Target, pyridoxine/pyridoxamine 5'-phosphate oxidase from the Terrabacteria group (possibly a single domain): MLHVFYFTTNRSSMRVKQYINNTKACIYFCDKRFFRGVMLKGTMEVLQDNNSKEMIWQEGDTMYYSKGAIDPDYCVLKFTAESGRFYSNFKSEDLDC

Starting nanobody, numbered sequentially along the chain: QVQLQESGGGLVQAGGSLRLSCAASGSDLGISRMGWYRQAPGKQRELLASISNYGTERYADSVKDRFTISRDNAKNTVYLQINSLKPEDTAVYYCNSKGRLSPGGFQVYWGQGTQVTVSS

Here is the predicted structure of the unmutated complex.
């Protein structure tokens, strides 16, 4: 079962400031064509080390971060899911991660 | 979905060379950056080199003059040539890759590792 997810964002964003102060987070994946979705609750960590930033770096990210993976505004987030809820046709089921 | 298998490790005398291979199976590898790492006992896993699906290479400063990463997309395999080996290079060597998630984000896949032991 997949329970760890990585994202990229700007270090200067309000979102990163909020996660530094409170790691509780949720994310939602949806398929609106079929009225299905999954909400995951968990913790979001801000990763600042170069190893994590290099691991997640994509070649096209240079469009947004001209200094590459060491760009000070390039930021990696690690979400660890702890629980979730599956939604389908207006009904739902709880999930453990 | 993605499985990674490292090979090519072993015992080698100082000054020697090895070519490590990371064979990937699964559907998500064609556009992923893949990387090589190592972990010595009691130490943190460290990044050595990475390569994009377009062949763009990056190296840690500590190894950039001795290690070369390369990629064979037809075989879904990434290689690490490790030359001029020193006892300090003794470690388990790991490869990784990341898979894209719809609608966004990534998962990271790791191999089980291959042991490199350099004798003096």

All structures and binding outcomes described here are computed predictions rather than measurements.

## Variant 1: R33Q

R33Q replaces a positive side chain in the binder's CDR1 with a neutral amide. The starting design has no reliably predicted placement on the target, so R33 has no assignable partner. The variant underperforms the start in silico. Its own placement is also uncertain, and the start remains the running best.

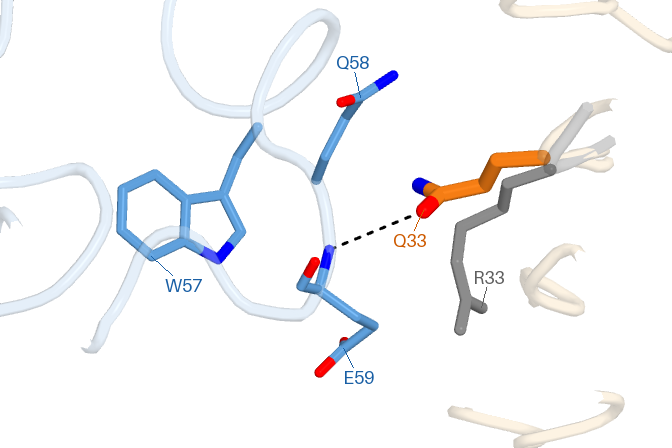
R33Q near target W57, Q58 and E59, with the old binder laid onto the new pose, the old side chain gray, the new one orange and target residues blue. These views use one predicted model apiece and draw its polar contacts as dashes; the discussion ignores those that don't recur across predictions.

## Variant 2: Y54F

Y54F removes the hydroxyl from a binder CDR2 tyrosine whose contacts are unknown. This ranks worse than the start. No dependable pose emerges to show whether the hydroxyl has a partner.

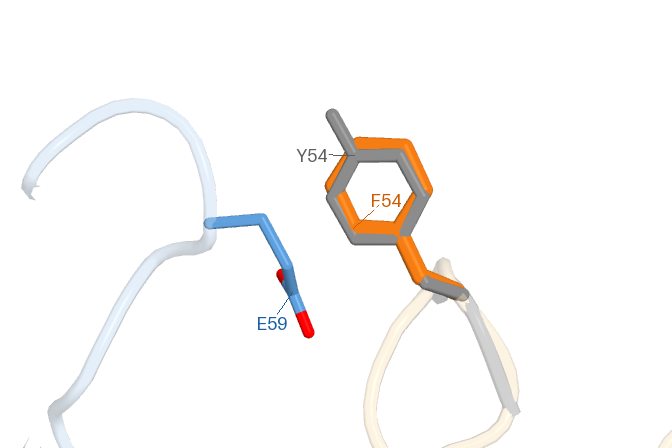
Y54F near target E59, with the old binder laid onto the new pose.

## Variant 3: R33Y, K98Y and S102F

Three aromatic rings enter the binder, through R33Y in CDR1 and K98Y and S102F in CDR3, all at sites without established contacts. Together they underperform in silico. Rings can bury considerable surface, but these do not settle the nanobody into a convincing orientation.

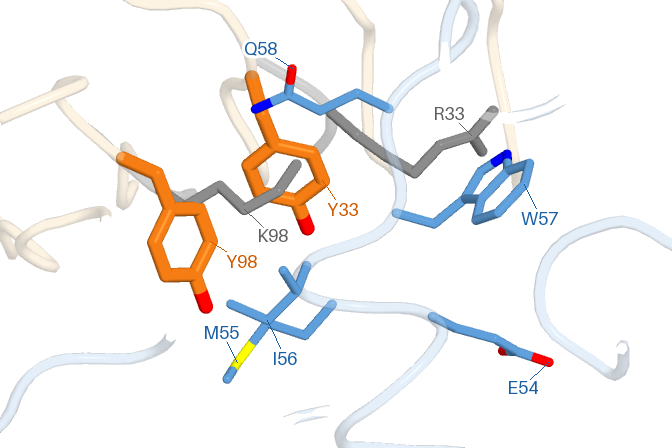
K98Y and R33Y beside target E54, M55, I56, W57 and Q58.

## Variant 4: F106Q

F106Q exchanges a ring in the binder's CDR3, as yet without known partners, for a polar amide. The ranking is worse than for the start. Lost hydrophobic surface may contribute, though the model is too uncertain to show it.

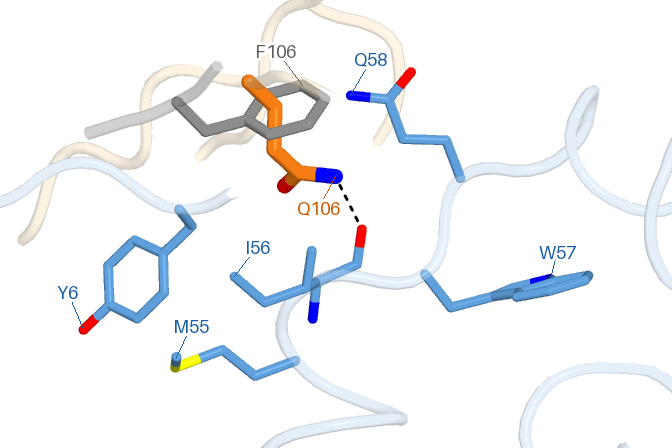
F106Q beside target Y6, M55, I56, W57 and Q58.

## Variant 5: Q107Y

At the next binder position, where contacts are likewise undefined, Q107Y turns an amide into a ring. In silico, the variant underperforms the start. The complex stays unresolved and offers no structural explanation.

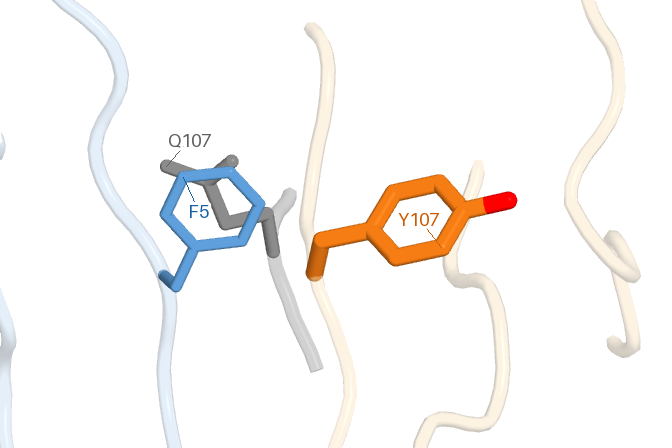
Q107Y near target F5, with the old binder laid onto the new pose.

## Variant 6: F106V

F106V keeps this binder position hydrophobic but makes it smaller and branched; what the ring touches is still unknown. The variant ranks worse, again without a trustworthy pose. Taken with F106Q, this suggests that ring size or shape matters as well as hydrophobicity.

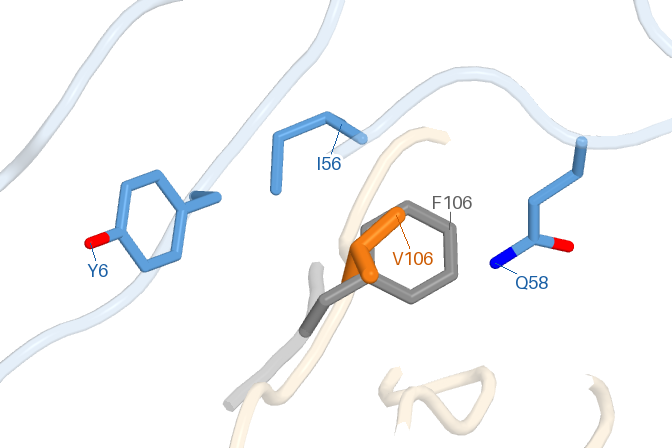
F106V beside target Y6, I56 and Q58.

## Variant 7: Y54R, T56I and R100G

Y54R and T56I add a charge and remove a hydroxyl in the binder's CDR2, while R100G strips a side chain from CDR3. None of the old residues has an identifiable partner. The combination underperforms in silico. Its placement is unclear, the changes cannot be separated, and the start is still the running best.

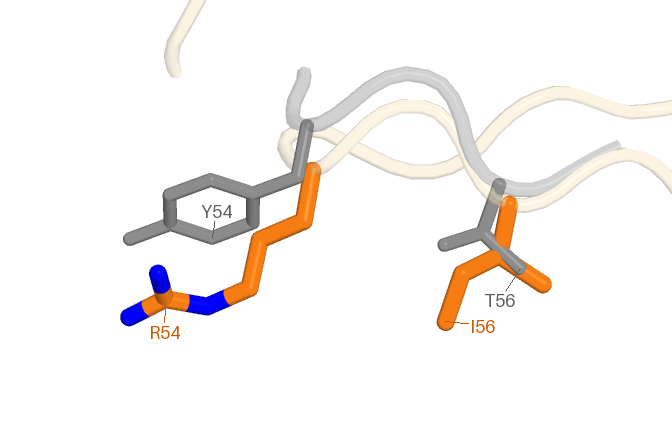
T56I and Y54R, with the old binder laid onto the new pose and no target residue close enough to be drawn.

## Variant 8: G105M

G105M puts a long, flexible, nonpolar side chain on a binder CDR3 glycine that has no defined contacts. The variant ranks far better and becomes the running best.

A credible pose now appears, with binder M105 nestled against F5, F7 and F29 on the target's strands. Methionine can bend to fit among rings, and its polarizable sulfur suits aromatic surroundings, so it probably supplies an anchor that glycine cannot. On either side, the backbones of binder G104 and F106 hydrogen-bond to those of target T8 and Y6, much like paired β-strands. Replacing glycine may also steady this arrangement.

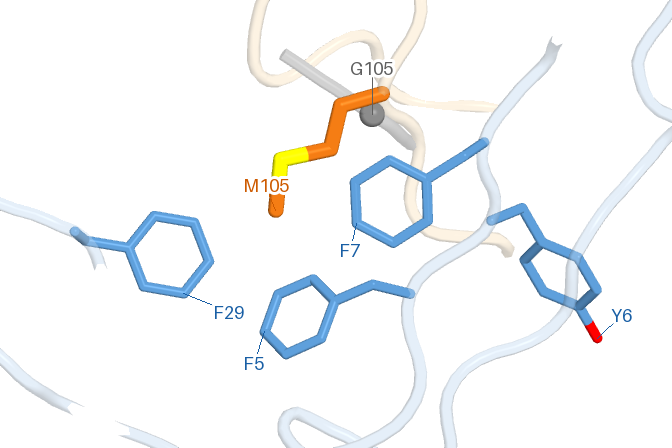
G105M among target F5, Y6, F7 and F29.

## Variant 9: G104H

G104H adds an imidazole where the binder touches target T8 only through a backbone hydrogen bond. The variant ranks about the same, and the change is not kept. H104 preserves that bond and adds another to T8, while binder K98 gains one to the backbone of target M55. Such polar contacts may do little more than replace bonds to water.

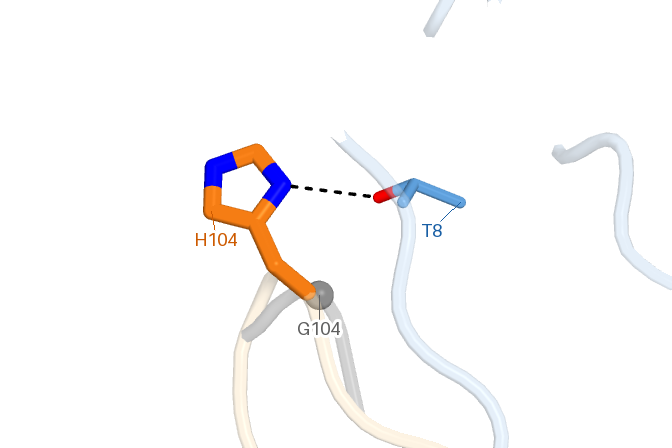
G104H beside target T8.

## Variant 10: F106L

F106L substitutes leucine for a binder ring that rests against target Y6, I56 and Q58, at a residue whose backbone also bonds to Y6. This underperforms the running best by a wide margin in silico. The pose is no longer reliable. As with glutamine and valine earlier, the likely loss is a broad, flat surface spanning the target's strand and neighboring helix.

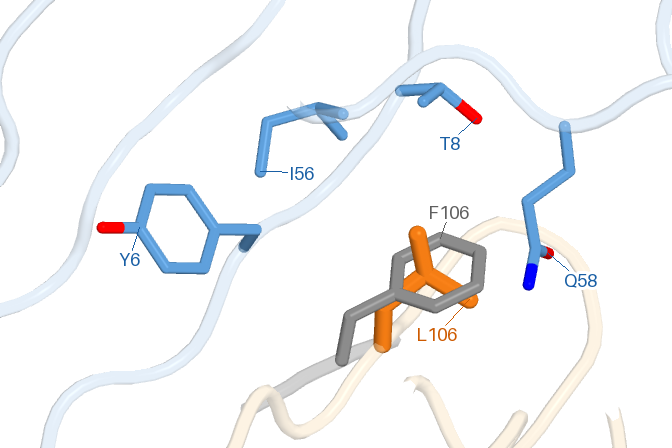
F106L beside target Y6, T8, I56 and Q58.

## Variant 11: R100L, G104N and V108I

R100L, G104N and V108I all lie in the binder's CDR3. Beforehand, R100 grazes target Q58, G104 pairs with the backbone of target T8, and V108 lies against target Y6 and M55. The variant ranks worse.

L100 still only brushes Q58, N104 adds a hydrogen bond to the T8 backbone, and I108 keeps valine's partners while also reaching target I56. These contacts do not explain the decline, and no single change can be blamed.

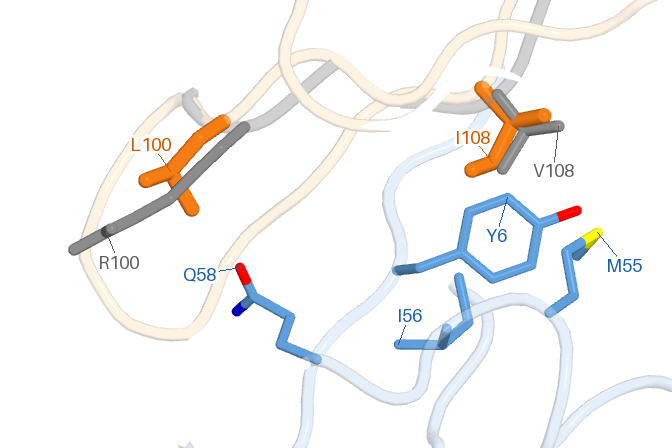
V108I and R100L beside target Y6, M55, I56 and Q58.

## Variant 12: S52E, G104S and F106V

S52E alters a binder CDR2 serine that hydrogen-bonds to target E59. It comes with G104S and F106V, at the residues that pair with target T8 and Y6, the latter also covering target I56 and Q58. The set underperforms in silico.

Both backbone bonds survive, but V106 packs only against I56, and E52 finds no lasting partner. Binder R33 trades its E59 salt bridge for bonds to the backbone of target M55 and W57, binder R58 takes up E59, and binder K98 loses hold of I56. Reduced packing and repulsion between E52 and E59 are both plausible causes. The pose persists with valine, so size alone does not explain its loss with leucine.

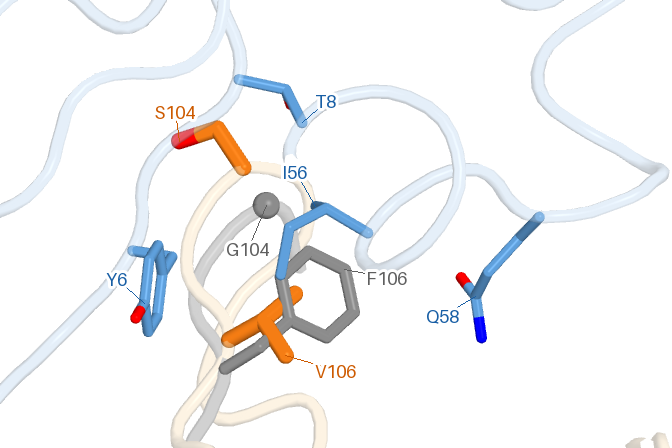
F106V and G104S beside target Y6, T8, I56 and Q58.

## Variant 13: G30N, G104H and F106Y

G30N changes a binder CDR1 residue with no persistent target contact. G104H returns at the backbone link to target T8, and F106Y adds a hydroxyl to the ring lying on target Y6, I56 and Q58. This variant outperforms the running best in silico, and all three changes are carried forward.

N30 makes no stable contact, while H104 again adds a hydrogen bond to T8. Y106 keeps the backbone bond to Y6 and packs against I56 and Q58, though no longer against Y6. Binder R100 also settles onto Q58. Since G104H alone makes no clear difference, the gain probably involves another change or the combination, but its source is not isolated.

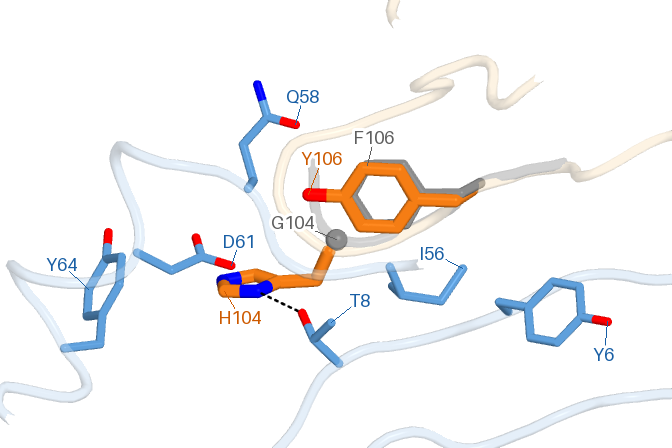
F106Y and G104H with target Y6, T8, I56, Q58, D61 and Y64.

## Variant 14: K98W, H104F and V108Y

K98W, H104F and V108Y put large aromatics into the binder's CDR3. In the running best, K98 lies against target I56 and hydrogen-bonds to the backbone of target M55, I56 and W57. H104 bonds to target T8, and V108 contacts target Y6 and M55. The result ranks far worse, and the nanobody loses its defined placement. Crowding is a reasonable guess, since positions 98 and 108 both face the target around M55.

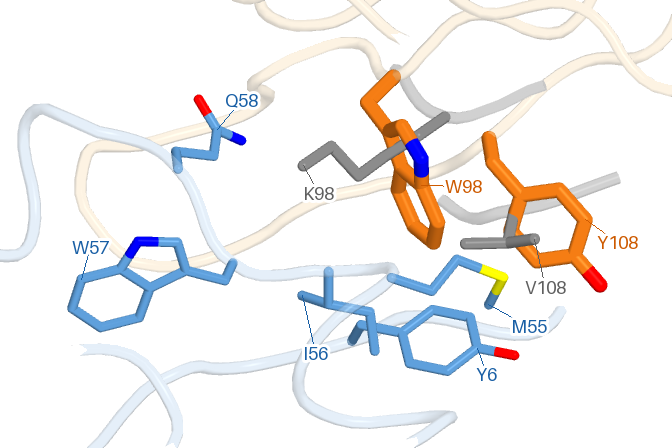
K98W and V108Y beside target Y6, M55, I56, W57 and Q58.

## Variant 15: R33P, Y106L and V108F

R33P removes the binder's salt bridge partner for target E59. Y106L replaces the ring on target I56 and Q58, and V108F enlarges the side chain on target Y6 and M55. In silico, the variant underperforms sharply, with no dependable pose. Leucine at 106 has already had this effect alone in an earlier background and may suffice here, although proline's backbone constraint or extra bulk at 108 could contribute.

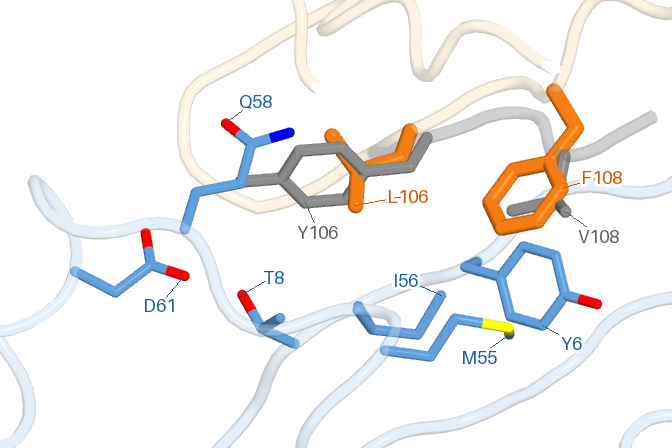
Y106L and V108F with target Y6, T8, M55, I56, Q58 and D61.

## Variant 16: K98V

K98V puts a short, nonpolar side chain in place of the binder lysine that lies on target I56 and bonds to the backbone of target M55, I56 and W57. It ranks better and becomes the running best.

V98 makes only light contact with target M55, I56 and Q58. Binder R33 also loses its salt bridge to target E59, and binder R100 its packing on Q58, so the contacts alone do not account for the gain. Valine may avoid the cost of partly burying a charge while favoring an extended backbone. A benefit from compactness would also fit the poorer variants carrying tyrosine or tryptophan here, though both contain other changes.

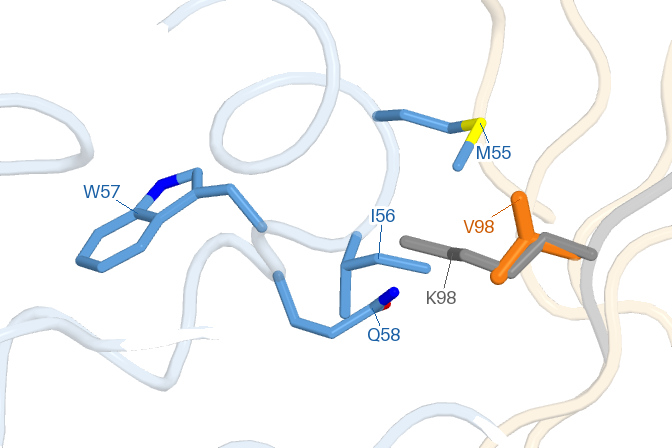
K98V beside target M55, I56, W57 and Q58.

## Variant 17: R58K

R58K swaps one positive residue for another in the binder's CDR2, where arginine has no steady partner. The ranking is essentially unchanged, and the change is not adopted. K58 forms a salt bridge with target E54, but competition from water and the cost of ordering a flexible side chain may cancel its value.

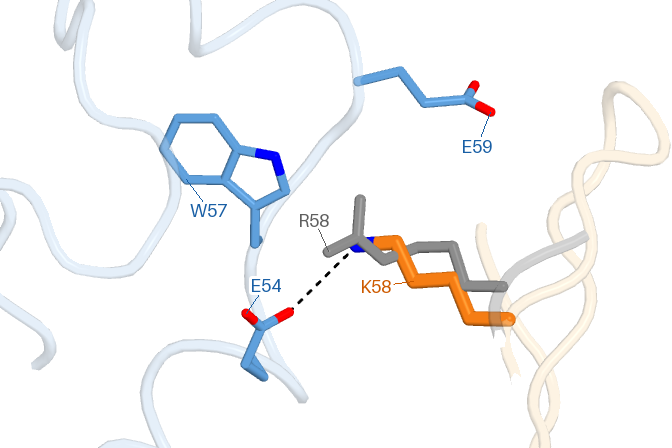
R58K with target E54, W57 and E59.

## The overall best and what the target favors

The best design is variant 16, which carries G30N, K98V, G104H, G105M and F106Y. It ranks far better than the start, and its interface is predicted with moderate confidence.

Its sequence is: QVQLQESGGGLVQAGGSLRLSCAASGSDLNISRMGWYRQAPGKQRELLASISNYGTERYADSVKDRFTISRDNAKNTVYLQINSLKPEDTAVYYCNSVGRLSPHMYQVYWGQGTQVTVSS

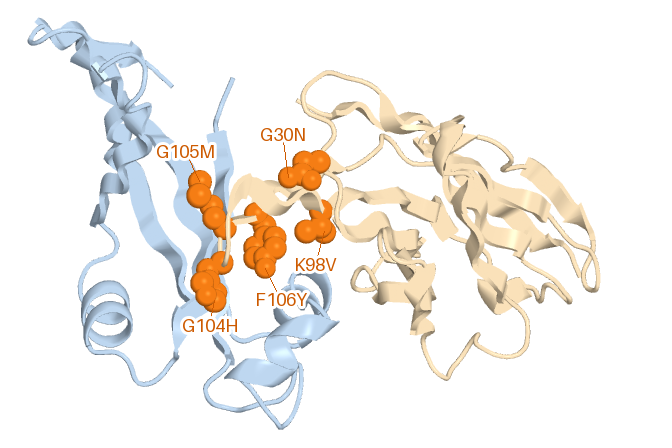
The whole final complex, with the target pale blue, the binder pale orange and side chains that differ from the start as orange spheres.

The predictions favor a CDR3 that runs along the target's strand, with the backbones of binder positions 104 and 106 bonded to target T8 and Y6. Between them, methionine at 105 fits against target F5, F7 and F29 and is the most clearly supported anchor. Binder L101 and Q107 cover more of F5. Position 106 favors phenylalanine or tyrosine against target I56 and Q58, and compact valine suits both 108, against target Y6 and M55, and 98. Position 104 accepts glycine or histidine.

The predictions argue against leucine, valine or glutamine at 106. More tentatively, because these changes come in groups, they disfavor large rings at 98 and 108 and an acidic residue facing target E59. Extra hydrogen bonds and salt bridges are no sure route to stronger predicted binding, which appears to rest mainly on well-fitted nonpolar side chains around the paired backbone.